The target was the molecular chaperone Tir from Corallococcus.

Target sequence: MTLEEAQRLVQSFMRAHGDTEGSGLNAKGFGGAALGEAQIYFEHAKDSGALKCSALIYRFRDAPRPGVIDGFRAEEKSGTDTGGGKVDYETENKSLFLSRTYGVLPAEQQFKEDLDRLVEASLNWGEEVFNRVADRTVPAK

Starting minibinder sequence: SGLYKKMSPEDKKVYDEMVKELRSYVRSAPEPTPDDMVNIVHRYIKEKAKTPIGKKALKAFQRKLKRLEAGGEHSKKEMLEEISKIMRELA

Folding the sequences together gives this model.
């Protein structure tokens, strides 16, 4: 999809959540929004035309302890509902996401439904899933 | 969550003793860790909590400390602040 198509799609999603003033994406193809307690980020890659949507699970203050990120990936492999996303850890900002990528322009209503599920899953992953991962990686002695 | 309000007076006493010990540990230890706090809470769960509600509250506290440890290293100030934050969440 073009940057202009991606901007319109993201704007439509944002308007459905009450954000009527945003452009959706900046000229570099980046965007983001707070949706209540949830955070979602967008990146349009000009070369591939792909739109990446990343719903925040957790932002670490320091690099997480060994095995923590692998614990989240194991939860994904076990079949815990990701809302159609994949576990994606961004090391520079110590940020963990459920991410979904669109190579082809989706229908606007399907995009809204997909991202609502992604965002809802990200909140569960930041609370209940993280509780399980922490319990497994930090056992009481 | 209201877990503290659901506890009996006896359960609240055990909880309050645990919180006092956690704060004392963080203030007095040269290099306190959330992992050590998890183990303090574990002792209270095993040895002092008497009821399912009391144990549930202490386990909820312990889970928050495990998340803190999983997230890397923290200062004494951050650990004391986290203890207070968890207390507010369980109130």
């Amino acid at each position: 999809m073009t940057l202009e198509e991606a901007q319109r799609l993201v704007q439509s999603f944002m308007r459905a959540h009450g954000d009527t003033e945003g452009s959706g994406l900046n000229a570099k193809g980046f965007g983001g929004a707070a949706l209540g307690e949830a955070q979602i980020y967008f990146e349009h890659a000009k070369d591939s035309g792909a739109l990446k949507c990343s719903a925040l699970i957790y932002r670490f203050r320091d690099a997480p302890r060994p095995g923590v990120i692998d614990g989240f990936r194991a939860e994904e492999k076990s079949g815990t509902d990701t809302g159609g996303g994949k576990v994606d850890y961004e090391t520079e900002n110590k940020s963990l996401f459920l991410s979904r990528t669109y190579g082809v322009l989706p229908a606007e209503q399907q995009f809204k439904e997909d991202l609502d599920r992604l965002v809802e899953a990200s909140l569960n992953w930041g609370e209940e899933v993280f509780n399980r991962v922490a319990d497994r990686t930090v056992p009481a002695k | 969550s209201g877990l503290y309000k659901k506890m009996s007076p006896e359960d609240k006493k055990v909880y309050d003793e645990m919180v006092k010990e956690l704060r004392s540990y963080v203030r007095s230890a040269p290099e306190p860790t959330p992992d050590d706090m998890v183990n303090i809470v574990h002792r209270y769960i095993k040895e002092k909590a008497k009821t399912p509600i009391g144990k549930k509250a202490l386990k909820a506290f312990q889970r928050k400390l495990k998340r803190l440890e999983a997230g890397g290293e923290h200062s004494k100030k951050e650990m004391l602040e986290e203890i207070s934050k968890i207390m507010r969440e369980l109130a």

All structures and outcomes below were predicted by a structural model and, though plausible, were not verified by experiment.

Trial 1 made the binder substitution N39Q, and the modelled interaction got much weaker. N39, in helix 2, had hydrogen-bonded to the backbone of target K141, whereas the variant could not be placed reliably on the target. Glutamine carries the same amide on a longer side chain, so reach probably mattered here.

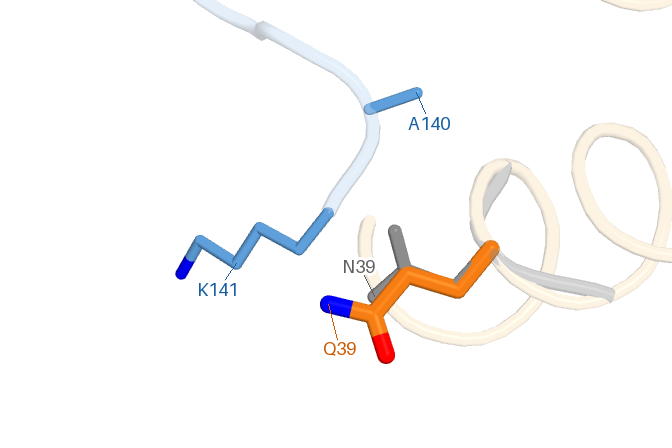
N39Q near target A140 and K141, with the old side chain in gray, the new one in orange and target residues in blue. Here and below, any dashes link polar atoms that lie close in one sampled model; the discussion ignores those that don't recur across predictions.

Trial 2, G71S+G72I+H74Y, was predicted to weaken binding greatly. These binder loop residues had only grazed target F60, R61, D62, A63 and R65, and the variant had no dependable binding mode. Larger side chains may have crowded or stiffened the loop, but no single substitution could be blamed.

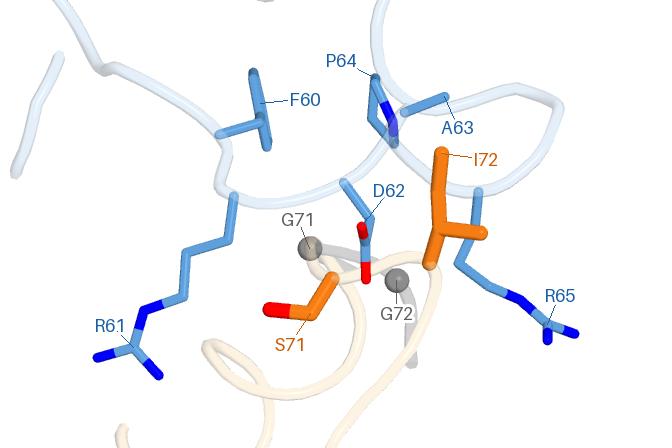
G71S and G72I beside target residues F60 through R65.

With K66E in trial 3, the modelled interaction became far weaker. K66, in binder helix 3, had formed a salt bridge with target D135 and rested against target V138. The new complex was too uncertain to inspect, but glutamate would be expected to repel the aspartate that lysine had attracted.

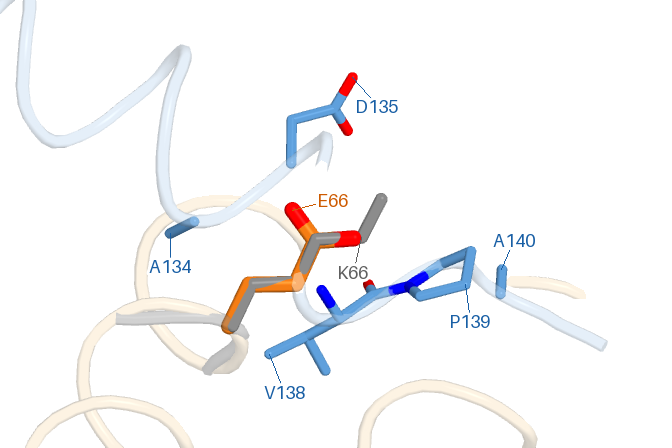
K66E with target A134, D135, V138, P139 and A140.

Trial 4 introduced A70D, which sharply weakened predicted binding. A70, in binder helix 3, had shared a backbone hydrogen bond with target R65, close to a largely nonpolar patch. No convincing complex emerged with aspartate, probably because burying a charge there was costly. The starting sequence remained the working design.

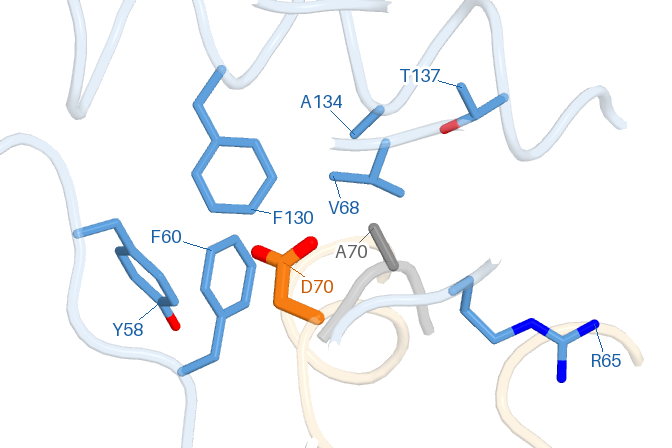
A70D among target Y58, F60, R65, V68, F130, A134 and T137.

In trial 5, G71Q made the modelled interaction stronger. The binder's loop glycine had only brushed target F60, D62 and A63, while glutamine lay against target Y58 and hydrogen-bonded to it. A long, neutral polar side chain apparently suited this tyrosine. Elsewhere, binder K66 added packing against target D135, and binder K64 lost its salt bridge to target E127. G71Q entered the working design.

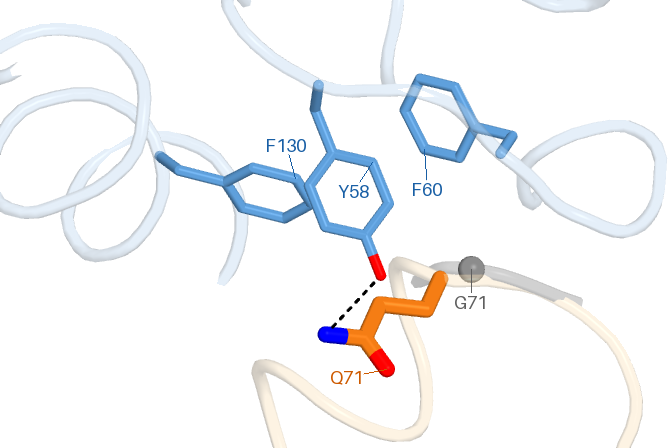
G71Q with target Y58, F60 and F130.

Trial 6 combined N39D+K59E+R63Q and was predicted to weaken binding. Binder D39 kept the backbone hydrogen bond to target K141 and added packing and a salt bridge with it. In binder helix 3, Q63 lay against target N131 as arginine had and gained a hydrogen bond to its backbone, while position 59 made no lasting contact in either form. Binder E69 lost its packing against target R65. These mostly favorable-looking changes did not explain the decline, and the set was discarded.

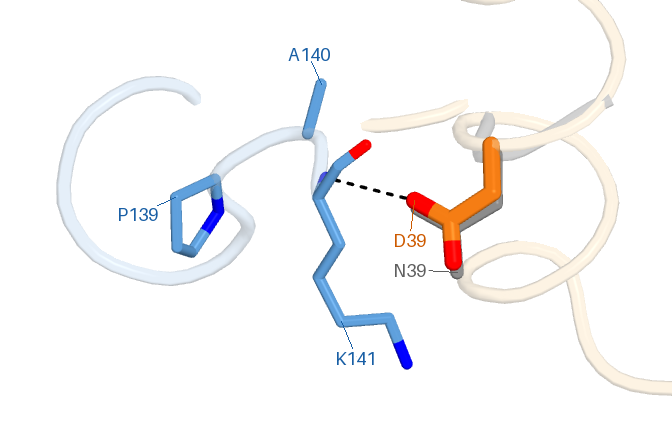
N39D beside target P139, A140 and K141.

Trial 7 combined R63Q+E69A+A70V in binder helix 3, and the modelled interaction got much stronger. Where A70 had packed against target A134, valine reached target V68, F130, A134 and T137, still keeping the backbone bond to target R65. Binder A69 gave up glutamate's salt bridge to R65 but hydrogen-bonded to it through the backbone and stayed against target V138. Binder Q63 added hydrogen bonds to target D135 and the backbone of target N131.

Other binder residues gained contacts too: D35 formed a salt bridge with target R65, Q71 settled against target F60, and G72 made a backbone hydrogen bond with target A63. Better filling of the nonpolar patch was a plausible contributor, although no substitution was tested alone. All three joined the working design.

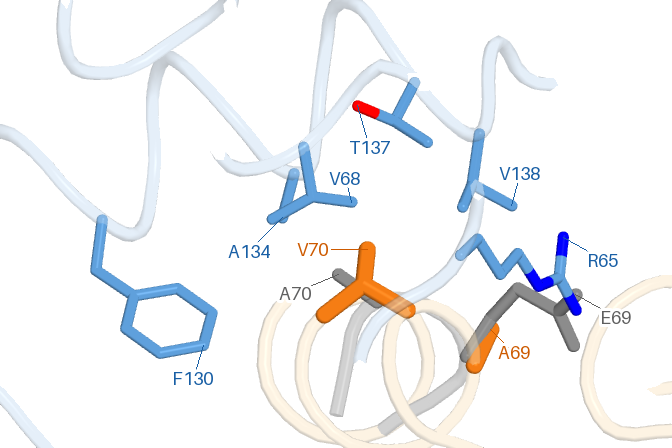
A70V and E69A with target R65, V68, F130, A134, T137 and V138.

Trial 8 tested N39D alone, and predicted binding weakened greatly. Binder N39 had bonded to the backbone of target K141, but the variant's position on the target was uncertain. Unlike asparagine, charged aspartate cannot donate a side-chain hydrogen bond. That was at most a partial explanation, since D39 had kept a bond to that backbone in trial 6.

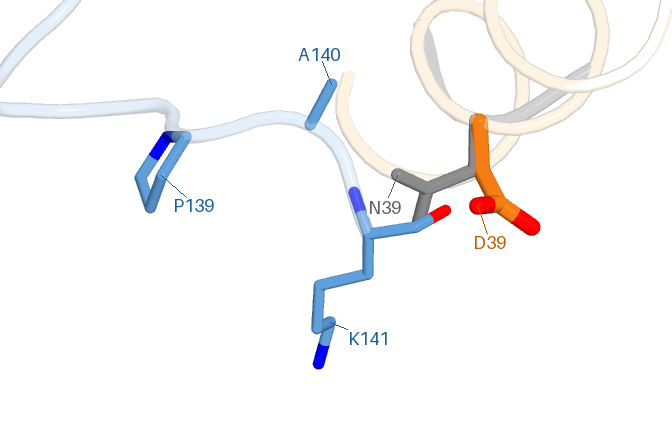
N39D with target P139, A140 and K141.

The substitution in trial 9, D35N, weakened the modelled interaction. Aspartate in binder helix 2 had formed a salt bridge with target R65, whereas asparagine only skimmed target R65 and V138. Binder Q71 also lost its packing against target Y58. Because aspartate and asparagine are similar in size, the result suggested that the charge was useful.

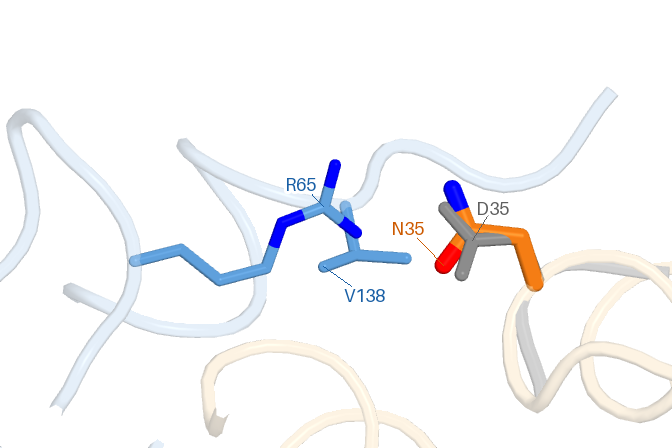
D35N near target R65 and V138.

Trial 10 made V38M and was predicted to weaken binding severely. V38, in binder helix 2, had sat against target A140, and with methionine no trustworthy arrangement was found. The longer side chain may not have fitted where compact valine did.

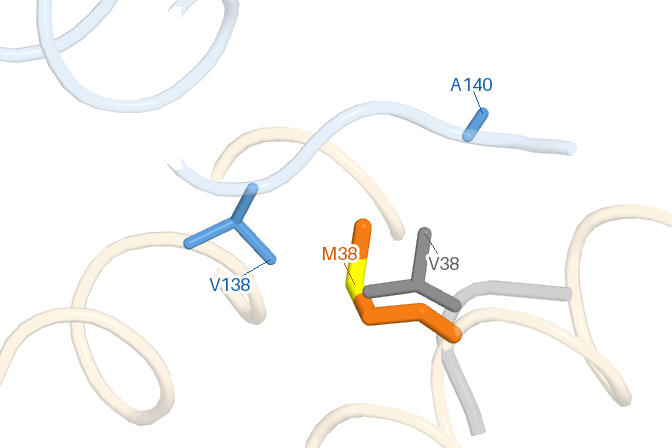
V38M beside target V138 and A140.

In trial 11, S75D left the modelled interaction essentially unchanged. Neither residue at this binder loop position touched the target consistently, which probably explained the tolerance. Binder E78 came near the like-charged target D62 without an evident net cost. The working design kept serine.

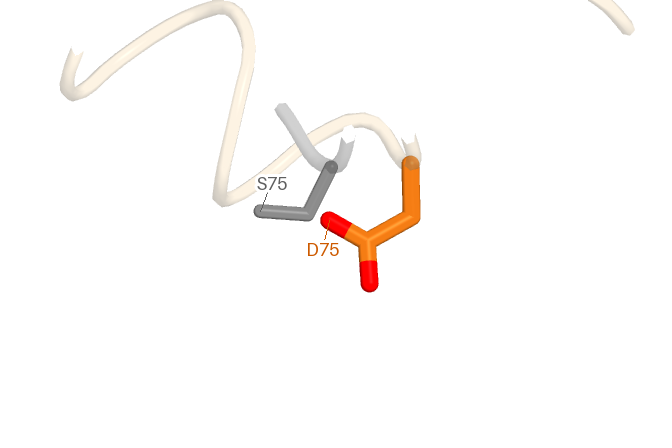
S75D, with no target residue close enough to be drawn.

Trial 12, D35N+N39L+V70A, gave a far weaker modelled interaction. The substitutions removed the binder's charge facing target R65, its amide bonded to target K141, and some of its bulk against the nonpolar patch. Each loss could have contributed, but the predicted complex was too uncertain to show new contacts.

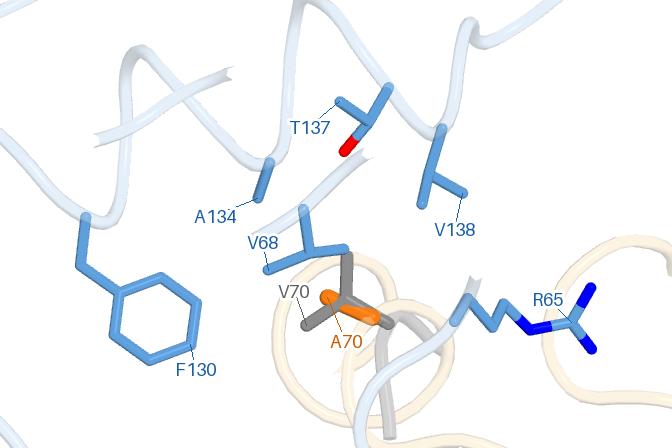
V70A with target R65, V68, F130, A134, T137 and V138.

Trial 13, V19A+I53E+L68Y, was predicted to strengthen binding. Binder positions 19, in helix 1, and 53, in helix 3, had no persistent target contact before or after. Binder Y68, also in helix 3, lightly touched target R61, where leucine had made no regular contact, and binder V38 gained packing against target V138. These small differences did not clearly account for the improvement or identify its source. All three substitutions were carried into the working design.

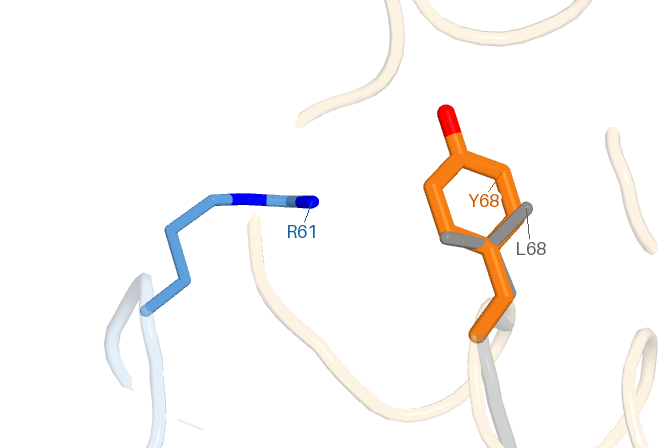
L68Y near target R61.

With K20S+V70A+K77E in trial 14, the modelled interaction got much weaker. Binder K20, in helix 1, and K77, in helix 4, had made no lasting target contact, while V70 had nestled into the nonpolar patch. The variant could not be positioned reliably. V70A, shared with trial 12, was the likeliest cause, although it was not isolated in either trial.

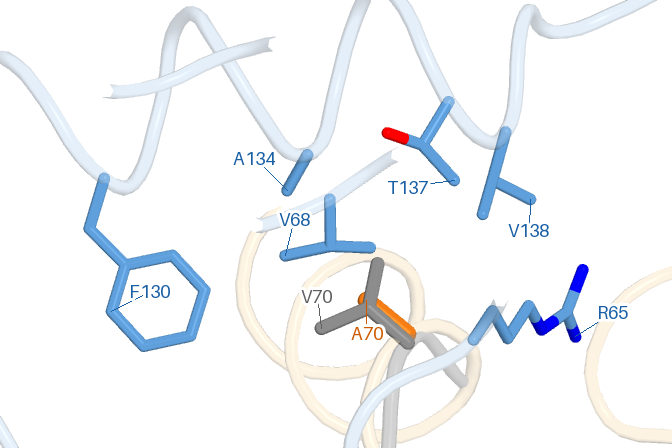
V70A among target R65, V68, F130, A134, T137 and V138.

Trial 15 introduced D35A+N39S+E73K, and predicted binding became far weaker. Binder A35 lost aspartate's salt bridge to target R65 and its packing against target V138, while binder S39 preserved the bond to the target K141 backbone. In the binder loop, K73 lay against target D62, which glutamate had only grazed, and Q71 bonded to that residue's backbone. However, binder V38, H42 and K66 lost packing against target V138, K141 and A134, respectively. As in trial 9, losing the charge at position 35 probably contributed.

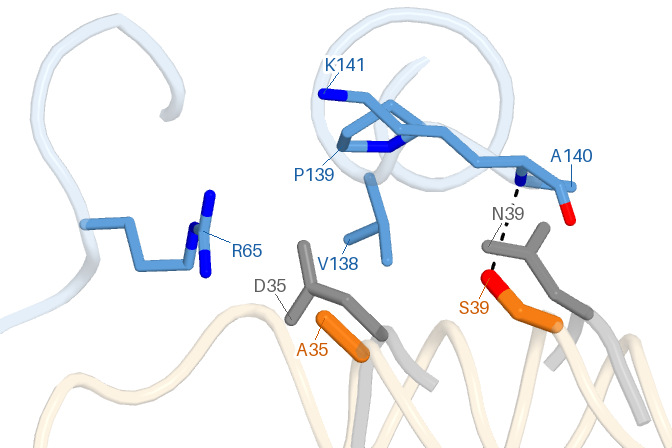
N39S and D35A with target R65, V138, P139, A140 and K141.

In trial 16, H42Q+Y68Q+A69V made the modelled interaction weaker. H42, in binder helix 2, had rested on target A140 and K141, but glutamine kept only A140. Binder Q68 still brushed target R61, V69 retained alanine's contacts with target R65 and V138, and binder K66 gained a hydrogen bond to the V138 backbone. Loss of the histidine ring's packing may have mattered, though the effects could not be separated.

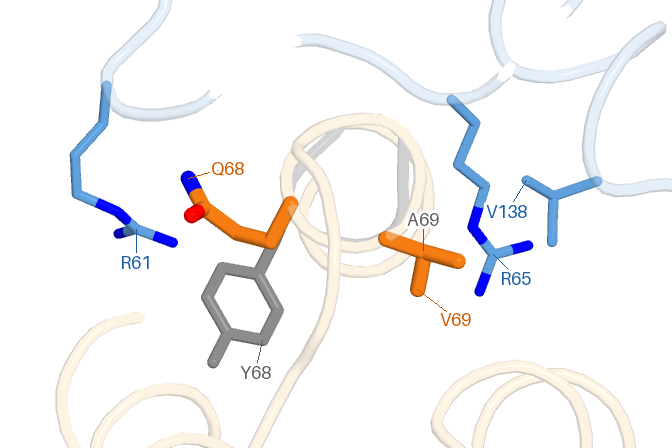
A69V and Y68Q near target R61, R65 and V138.

The best design overall was the working design from trial 13, carrying V19A+I53E+R63Q+L68Y+E69A+A70V+G71Q. Its interface was modelled with confidence, and its predicted binding was much stronger than that of the starting design.

Final sequence: SGLYKKMSPEDKKVYDEMAKELRSYVRSAPEPTPDDMVNIVHRYIKEKAKTPEGKKALKAFQQKLKRYAVQGEHSKKEMLEEISKIMRELA

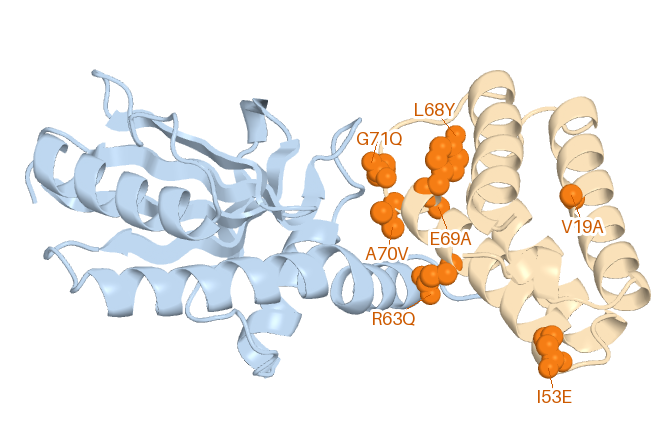
The whole final complex, with the target in pale blue, the binder in pale orange and side chains that differ from the start as orange spheres.

The predictions favored a binder that engaged the target's C-terminal helix and tail together with the region from Y58 to V68. On binder helix 3, this meant valine at 70 against target V68, F130, A134 and T137, with a small alanine at 69. Binder K66 supplied a positive charge for target D135, Q63 offered that residue an amide, and R67 lay on target F130 while bonding to target N131 and the backbone of G126 and E127. In the binder loop, glutamine at 71 suited target Y58 and F60, and glycine at 72 met the backbone of target A63.

On binder helix 2, the predictions favored a negative charge at 35 for target R65, and compact valine at 38, asparagine at 39 and probably histidine at 42 along the target's tail. They argued against acidic residues at binder positions 39, 66 and 70, longer side chains at 38 and 39, and a neutral residue at 35. On the less direct evidence of combined substitutions, they also disfavored shrinking V70 or adding bulk at G72.